# Side-chain replacements in a minibinder against a cyanobacterial CdiI immunity protein

The binder covered a largely helical surface of a CdiI immunity protein from Cyanophyceae, where aromatic and aliphatic side chains lay among charged ones, with a loop along one edge. The 76-residue minibinder met this surface with its β-strands and loops. All structures and outcomes described here were computed, and none was tested experimentally.

Target sequence: MENNIKIEEAIKQEFGCYYLAEELEEGWEDYLPQMAEHSAFRLRDRLEKHNSITDLIQLLQNARNNPDHPIVQLICEQTLIDWVDEPEDWQILQTLLDMIVVNLKQEAD

Starting binder sequence: NNLDFAELSGTREEVTEAIEEYAEENNFTATITLIGRILFVKLISKEDGRAAYVTIRLDDDGNVASVQYSSLRKPQ

Predicted starting complex, target first:
Amino acid sequence: MENNIKIEEAIKQEFGCYYLAEELEEGWEDYLPQMAEHSAFRLRDRLEKHNSITDLIQLLQNARNNPDHPIVQLICEQTLIDWVDEPEDWQILQTLLDMIVVNLKQEAD
Amino acid sequence: NNLDFAELSGTREEVTEAIEEYAEENNFTATITLIGRILFVKLISKEDGRAAYVTIRLDDDGNVASVQYSSLRKPQ
Repeated sequence: MENNIKIEEAIKQEFGCYYLAEELEEGWEDYLPQMAEHSAFRLRDRLEKHNSITDLIQLLQNARNNPDHPIVQLICEQTLIDWVDEPEDWQILQTLLDMIVVNLKQEAD
Repeated sequence: NNLDFAELSGTREEVTEAIEEYAEENNFTATITLIGRILFVKLISKEDGRAAYVTIRLDDDGNVASVQYSSLRKPQ
């Protein structure tokens, strides 16, 4: 329970900087890997000291399967984007979350 | 010699130059990519491979509006 609160705070802070997604609409698939690499690194930096990375991964995997998930709603609020309204936007968010999870699971290079 | 990411300000060009100067003075490789109004900055130390990831959002006038950054740490 307390880990979820810290995870939610970290997600809120991270996605707050992406509320201008309209600048990212064209060519988003070319830049999603870079967005995910950056977000995963900062999320790990914030949460690793709380031993929360496994819980973060599980939460993101649950959220990507459920457009009504509280984390999806939080992301919509912080970005000012209704990601779940259009299938194309929902797919972009799902892809971003999946890529963040991949980056969180990768070893340091 | 130390760059305070929380206090980055100015135009895109000024911030890019400040980051590049910091990287040169402190022996980092800086990768800076502009996507729309967002600058994605990756700094990697040439000495020990520690990294910092910085995302900078620009306002309509091309000035820094917000900065999200990590501490300097090893990639995992």

Each variant was made from the best design so far, called the template, and compared with it. The starting binder was the first template. Replaced residues always belong to the binder, and their contact partners to the target.

## Variant 1: I35G and T55R

Binder I35, on the first strand, rested against target L24 and Y31. T55, on the third, touched target C17 and hydrogen-bonded to R42. Placed in the template, I35G and T55R were predicted to be unfavorable to binding.

Glycine scarcely reached Y31, and binder I38 lost contact with L24. R55 gained a salt bridge and a backbone hydrogen bond with target E14 and lay against Y18, but came close to the positive R42. Lost packing and charge repulsion may both have outweighed the new bonds.

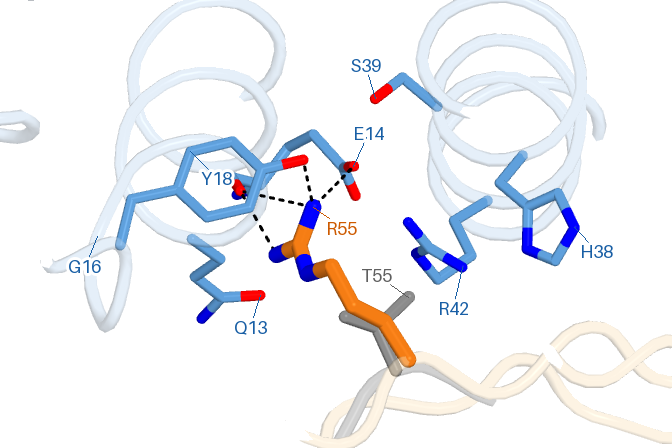
T55R near target E14, Y18 and R42, with the old side chain in gray, the new one in orange and target residues in blue. These views use one predicted model apiece and draw its polar contacts as dashes; only those that persist from model to model count as bonds in the text.

## Variant 2: F40D and S70Y

F40, on the second strand, sat among target Y18, Q34, M35 and H38, while the loop residue S70 lay against target F41, R42 and D45. With F40D and S70Y, the design was predicted to be a much weaker binder.

No reliable binding mode emerged. Aspartate would put a charge where a nonpolar ring had been, and tyrosine might not fit the space of a serine; either could have been responsible.

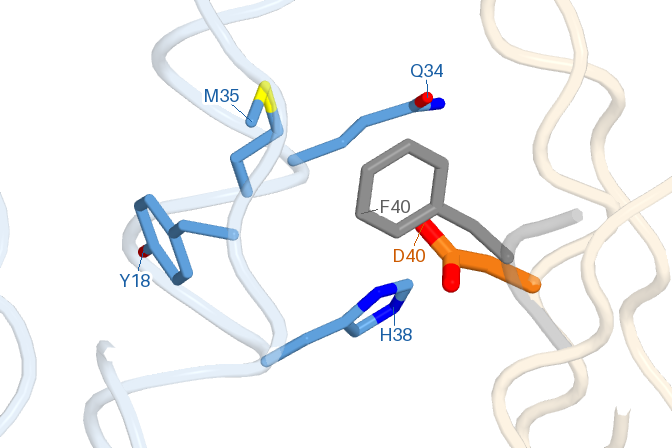
F40D with target Y18, Q34, M35 and H38.

## Variant 3: T33E and Y53M

T33, on the first strand, touched and hydrogen-bonded to target Q34. Y53, on the third, lay against target E37, H38 and F41 and hydrogen-bonded to E37. Once T33E and Y53M were introduced, the modelled interaction remained about as strong.

E33 kept a hydrogen bond to Q34, and methionine covered the same three residues as tyrosine without bonding to E37. Packing therefore seemed to matter more at position 53 than the hydroxyl. Elsewhere, binder R73 exchanged its salt bridge with target E48 for one with E107. The template was retained.

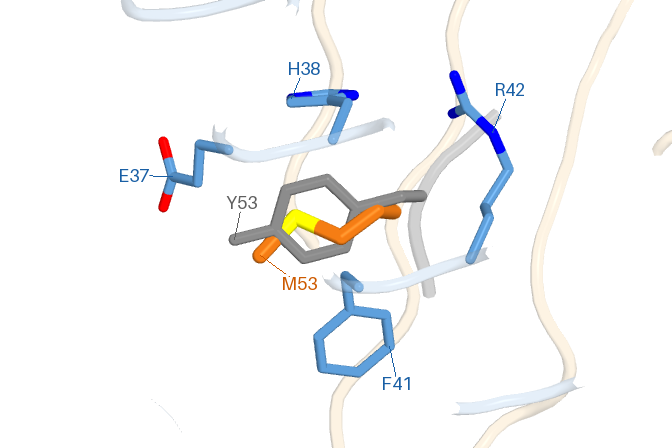
Y53M with target E37, H38, F41 and R42.

## Variant 4: Y53D and S70V

Y53 and S70 both touched target F41, the former also reaching E37 and H38, the latter R42 and D45. For Y53D with S70V, the predicted outcome was a large loss of affinity.

The binder could not be placed with confidence. Aspartate probably offered too little packing surface and set a negative charge near E37, while branched valine may have crowded the serine's site.

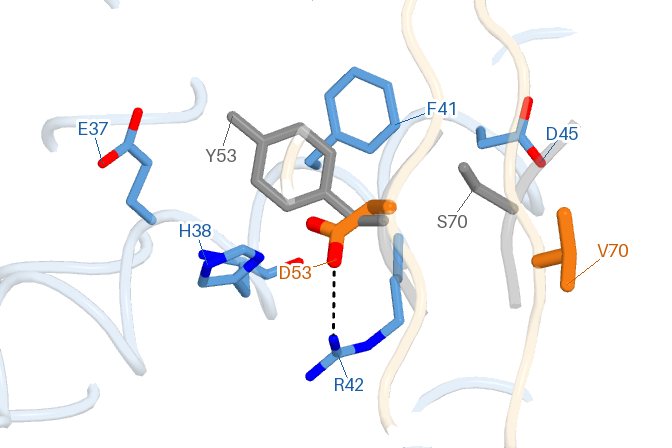
Y53D and S70V with target E37, H38, F41, R42 and D45.

## Variant 5: I35V and Y53M

I35V shortened the side chain facing target L24 and Y31, and Y53M removed the ring lying on E37, H38 and F41. In the template, the pair appeared inconsequential for predicted binding.

V35 kept Y31 and touched target D30 in place of L24, and M53 again covered the tyrosine's three partners. Both positions apparently tolerated another hydrophobic side chain, but neither replacement was carried forward.

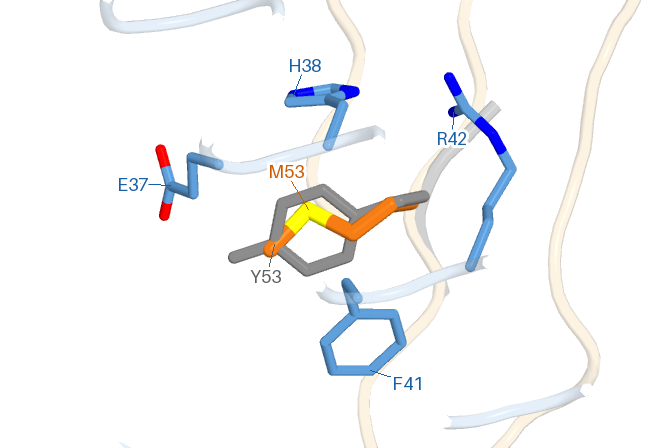
Y53M beside target E37, H38, F41 and R42.

## Variant 6: V41L and Y53Q

Binder V41, on the second strand, only grazed target H38, whereas Y53 engaged E37, H38 and F41. The variant carrying V41L and Y53Q was computed to bind far more weakly.

L41 remained marginal to the interface. Q53 touched H38 and F41 but not E37, and binder Q68 lost its hydrogen bond to the target Q13 backbone. Polar glutamine may have suited this patch less than the similarly sized methionine, although leucine could also have disturbed the binder's own packing.

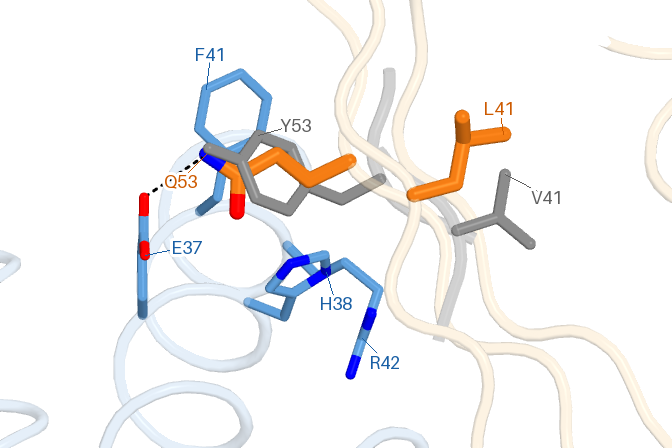
Y53Q and V41L with target E37, H38, F41 and R42.

## Variant 7: V41A and R73F

Binder V41 lay at the fringe of target H38. The loop residue R73 rested on target F41, R44 and D45 and formed salt bridges with D45 and E48, despite the nearby positive charge of R44. With V41A and R73F in place, the predicted interaction weakened.

A41 still hardly touched H38, and F73 found no stable partner. Loss of the salt bridges was the likeliest cause, though an effect of alanine on the fold was not excluded.

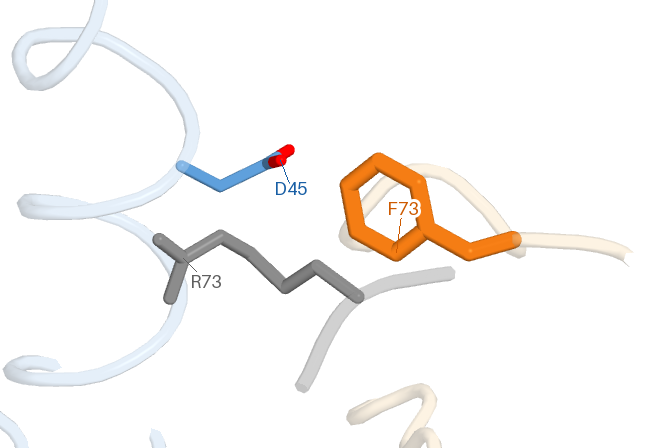
R73F near target D45, with the old binder laid onto the new pose.

## Variant 8: R73E and Q76S

R73 paired with target D45 and E48, and the terminal Q76 leaned on target R44. The prediction for R73E with Q76S was a loss of affinity.

Neither new residue held a lasting contact with the target. Glutamate was presumably repelled by the carboxylates that had attracted arginine, and serine may have been too short to reach R44.

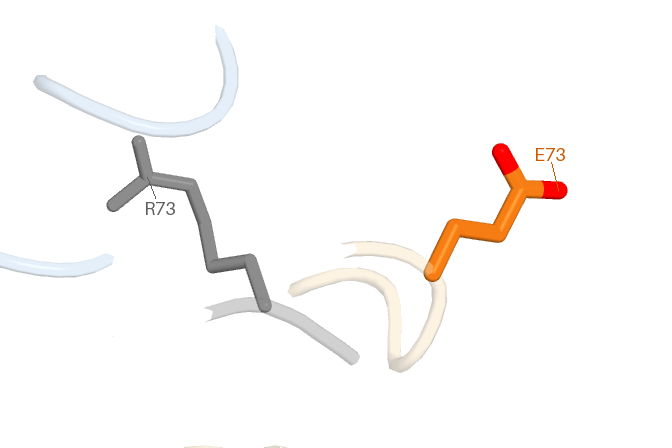
R73E, with the old binder laid onto the new pose and no target residue near enough to be drawn.

## Variant 9: S70E and R73E

S70 touched target F41, R42 and D45, and R73 bridged to D45 and E48. Together, S70E and R73E were predicted to be highly unfavorable to binding.

E70 touched only R42, E73 had no steady partner, and the intervening binder S71 lost both its backbone and side-chain hydrogen bonds to D45. Two added negative charges probably pushed the loop off this acidic patch.

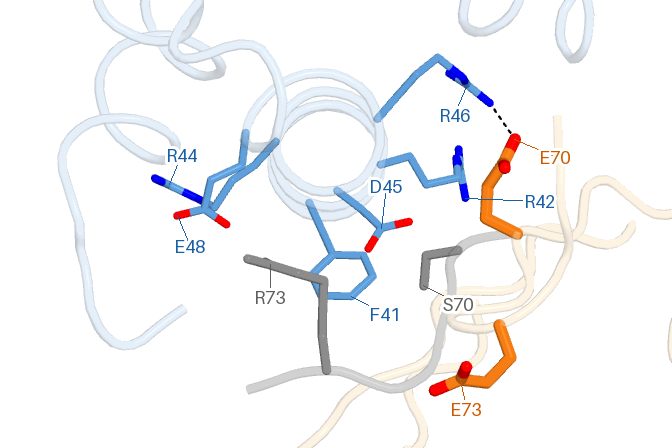
S70E and R73E with target F41, R42, R44, D45 and E48.

## Variant 10: Q68N and K74P

Q68, on the fourth strand, hydrogen-bonded to the target Q13 backbone and touched Q13, C17 and R42. The loop residue K74 only brushed target F41. With Q68N and K74P, the design was expected to be about as effective a binder as the template.

N68 hydrogen-bonded to target E14 instead and kept C17 and R42, while proline stayed as peripheral as lysine. One hydrogen bond seemed to have compensated for another, and the template stood.

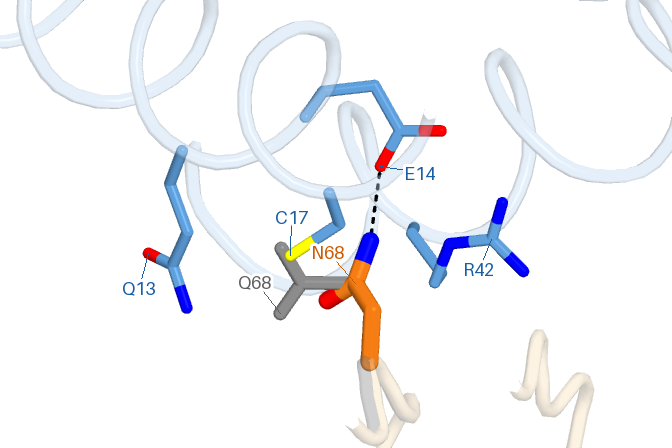
Q68N with target Q13, E14, C17 and R42.

## Variant 11: I35V and F40Y

I35 contacted target L24 and Y31, and F40 contacted target Y18, Q34, M35 and H38. On introduction of I35V and F40Y, the computed interaction weakened.

V35 touched only Y31, and Y40 kept M35 and H38 but lost Y18 and Q34. Because I35V had been tolerated in variant 5, tyrosine was the likelier cause, perhaps because its hydroxyl was hard to accommodate.

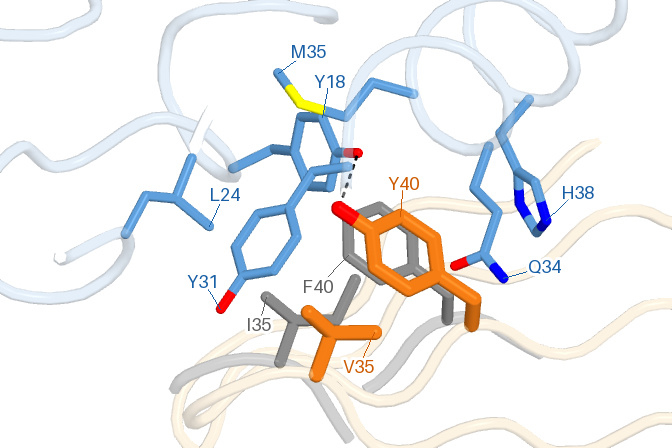
F40Y and I35V with target Y18, L24, Y31, Q34, M35 and H38.

## Variant 12: R37G and V54F

The binder's loop residue R37 formed a salt bridge with target E23, while V54, on the third strand, barely reached target H38 and R42. For R37G with V54F, affinity was predicted to fall.

Glycine made no stable contact, F54 stayed marginal, and binder R73 lost its bridge to target E48 while gaining a hydrogen bond to the F41 backbone. The missing charge pairs offered one explanation, and strain from the bulky phenylalanine another.

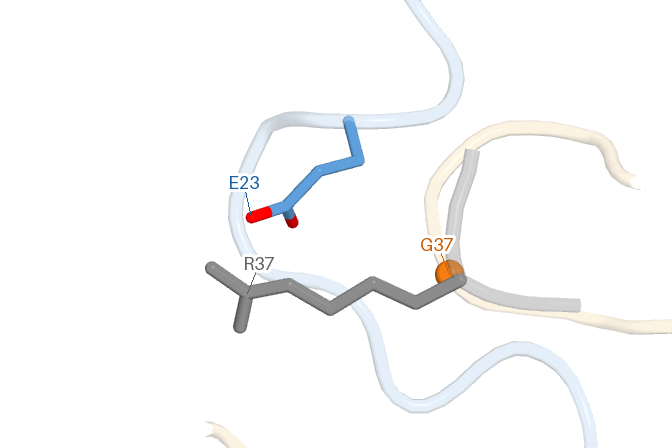
R37G with target E23.

## Variant 13: I35V and P75G

I35 lay on target L24 and Y31, and P75, in the terminal loop, skimmed target F41 and A108. Placed in the template, I35V and P75G made little difference to predicted binding.

V35 kept Y31, and G75 only grazed F41. Neither the L24 contact nor the rigidity of this proline appeared essential. The template was again retained.

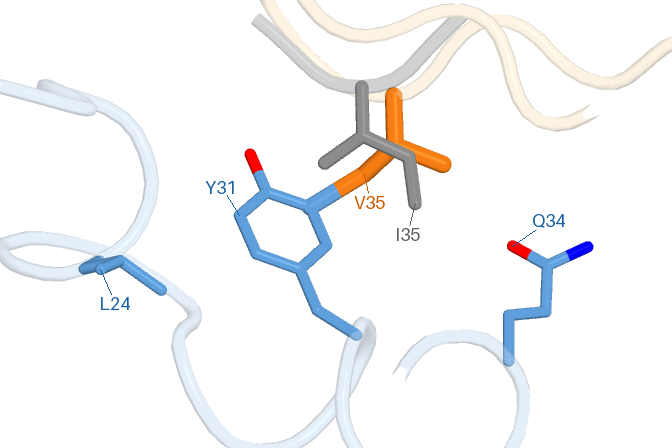
I35V with target L24, Y31 and Q34.

## Variant 14: Q68K and K74P

Q68 bonded to the target Q13 backbone and touched C17 and R42, whereas K74 had only a glancing contact with target F41. The variant with Q68K and K74P was predicted to be a stronger binder.

K68 hydrogen-bonded to the backbones of target Q13 and G16 and lay along E14, Y18 and R42; P74 had no steady contact. Since K74P had also been present in variant 10, the comparison pointed to lysine. Its long side chain probably delivered a positive amine to backbone carbonyls where a target helix gave way to a loop. This variant became the template.

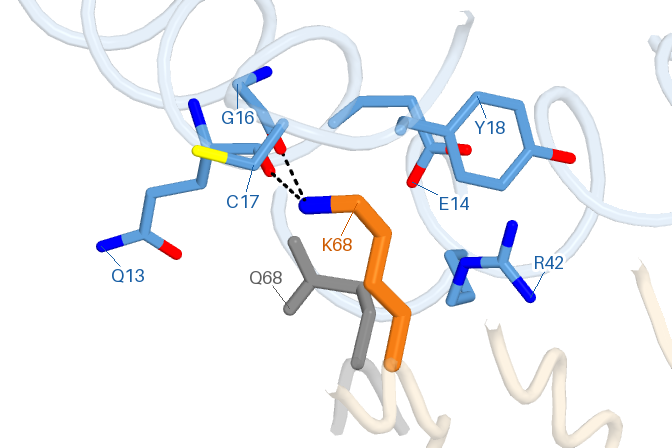
Q68K with target Q13, E14, G16, C17, Y18 and R42.

## Variant 15: S71A and Q76S

In the new template, S71 hydrogen-bonded to target D45 through both backbone and side chain, and Q76 touched target E107. Once S71A and Q76S were introduced, the modelled interaction weakened sharply.

No dependable complex was obtained. Alanine lacked the hydroxyl that bonded to D45, which may have unmoored the loop, although the share of Q76S was not isolated.

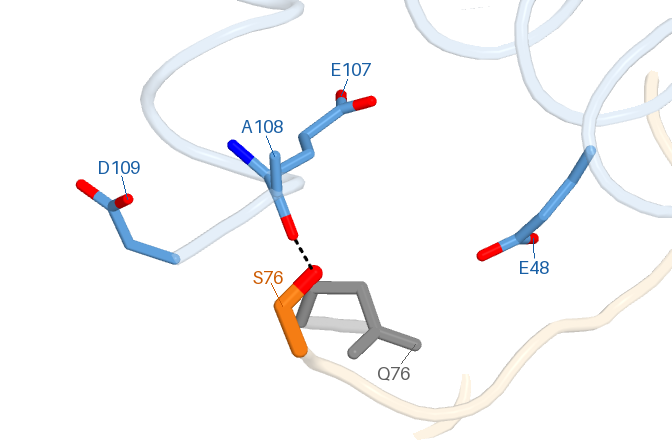
Q76S with target E48, E107, A108 and D109.

## Variant 16: S70L and R73Y

S70 sat against target F41 and D45, and R73 lay on F41, R44 and D45, forming salt bridges with D45 and E48. For S70L with R73Y, the predicted outcome was a severe loss of affinity.

The binder's placement was too uncertain to assign contacts. Leucine may have been too large for its site, and tyrosine could not supply the arginine's charge.

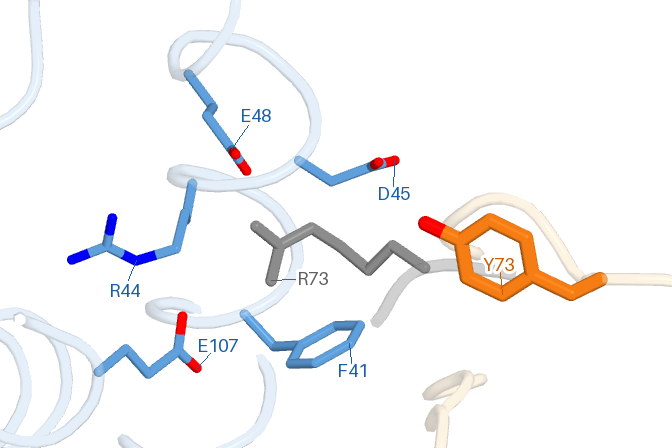
R73Y with target F41, R44, D45, E48 and E107, the variant laid onto the earlier design's pose.

## Variant 17: I38T and A52M

In this template, binder I38, on the second strand, only brushed target Y18 and E23, and A52, on the third, hardly reached target F41. Together, I38T and A52M were predicted to favor binding.

T38 touched and hydrogen-bonded to target Y31, while M52 remained peripheral. Binder I35 also gained contact with target Q34, and binder R57 a salt bridge with E23. Threonine plausibly gave an underused position a polar partner, but an indirect contribution from methionine could not be separated. Both replacements were kept.

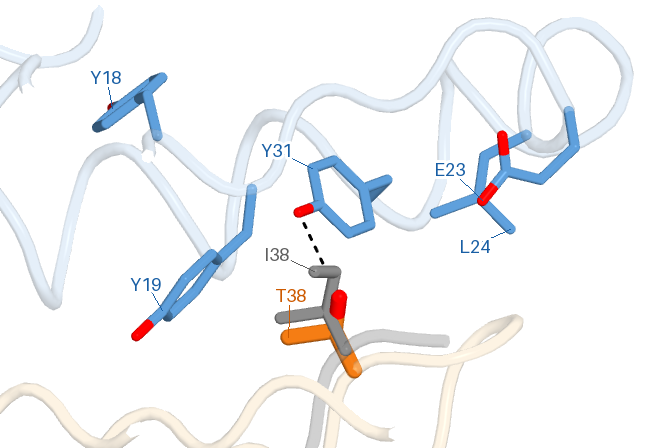
I38T with target Y18, Y19, E23, L24 and Y31.

## The final design

The best design carried I38T, A52M, Q68K and K74P. It was predicted to bind better than the starting binder, with a confidently modelled interface.

Final binder sequence: NNLDFAELSGTREEVTEAIEEYAEENNFTATITLIGRTLFVKLISKEDGRAMYVTIRLDDDGNVASVKYSSLRPPQ

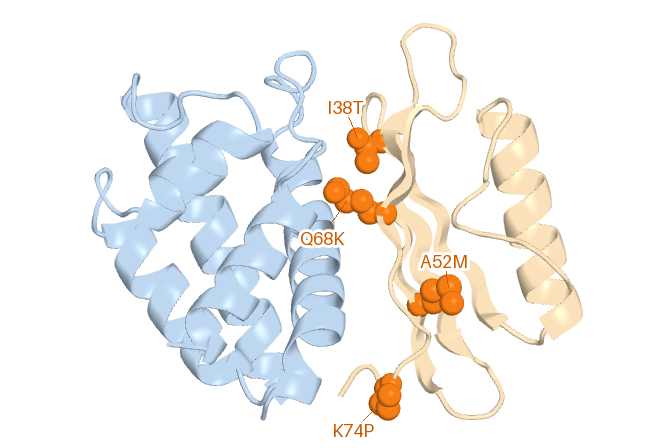
The whole final complex, with the target in pale blue, the binder in pale orange and side chains differing from the start as orange spheres.

## What the predictions favored

Because replacements came in pairs, these preferences were inferred. At the center, the predictions favored nonpolar packing on the target: phenylalanine at binder position 40 against Y31, Q34, M35 and H38, tyrosine or methionine at 53 against E37, H38 and F41, and isoleucine or valine at 35 against Y31.

Around target D45 and E48, they favored a small serine at binder position 70, a hydrogen-bonding serine at 71 and arginine at 73. At the edges, they favored lysine at 68 for the target backbone at Q13, E14 and G16, and, less certainly, threonine at 38 for Y31. The final binder also paired R37 and R57 with target E23, and K42 with target E37, and hydrogen-bonded to target H38 and R42 through T55.

The predictions argued against aspartate or tyrosine at 40, aspartate or glutamine at 53, larger side chains at 70, alanine at 71, and acidic or aromatic residues at 73. Glycine at 35 or 37 and arginine at 55, close to target R42, also appeared only in variants predicted to bind more weakly.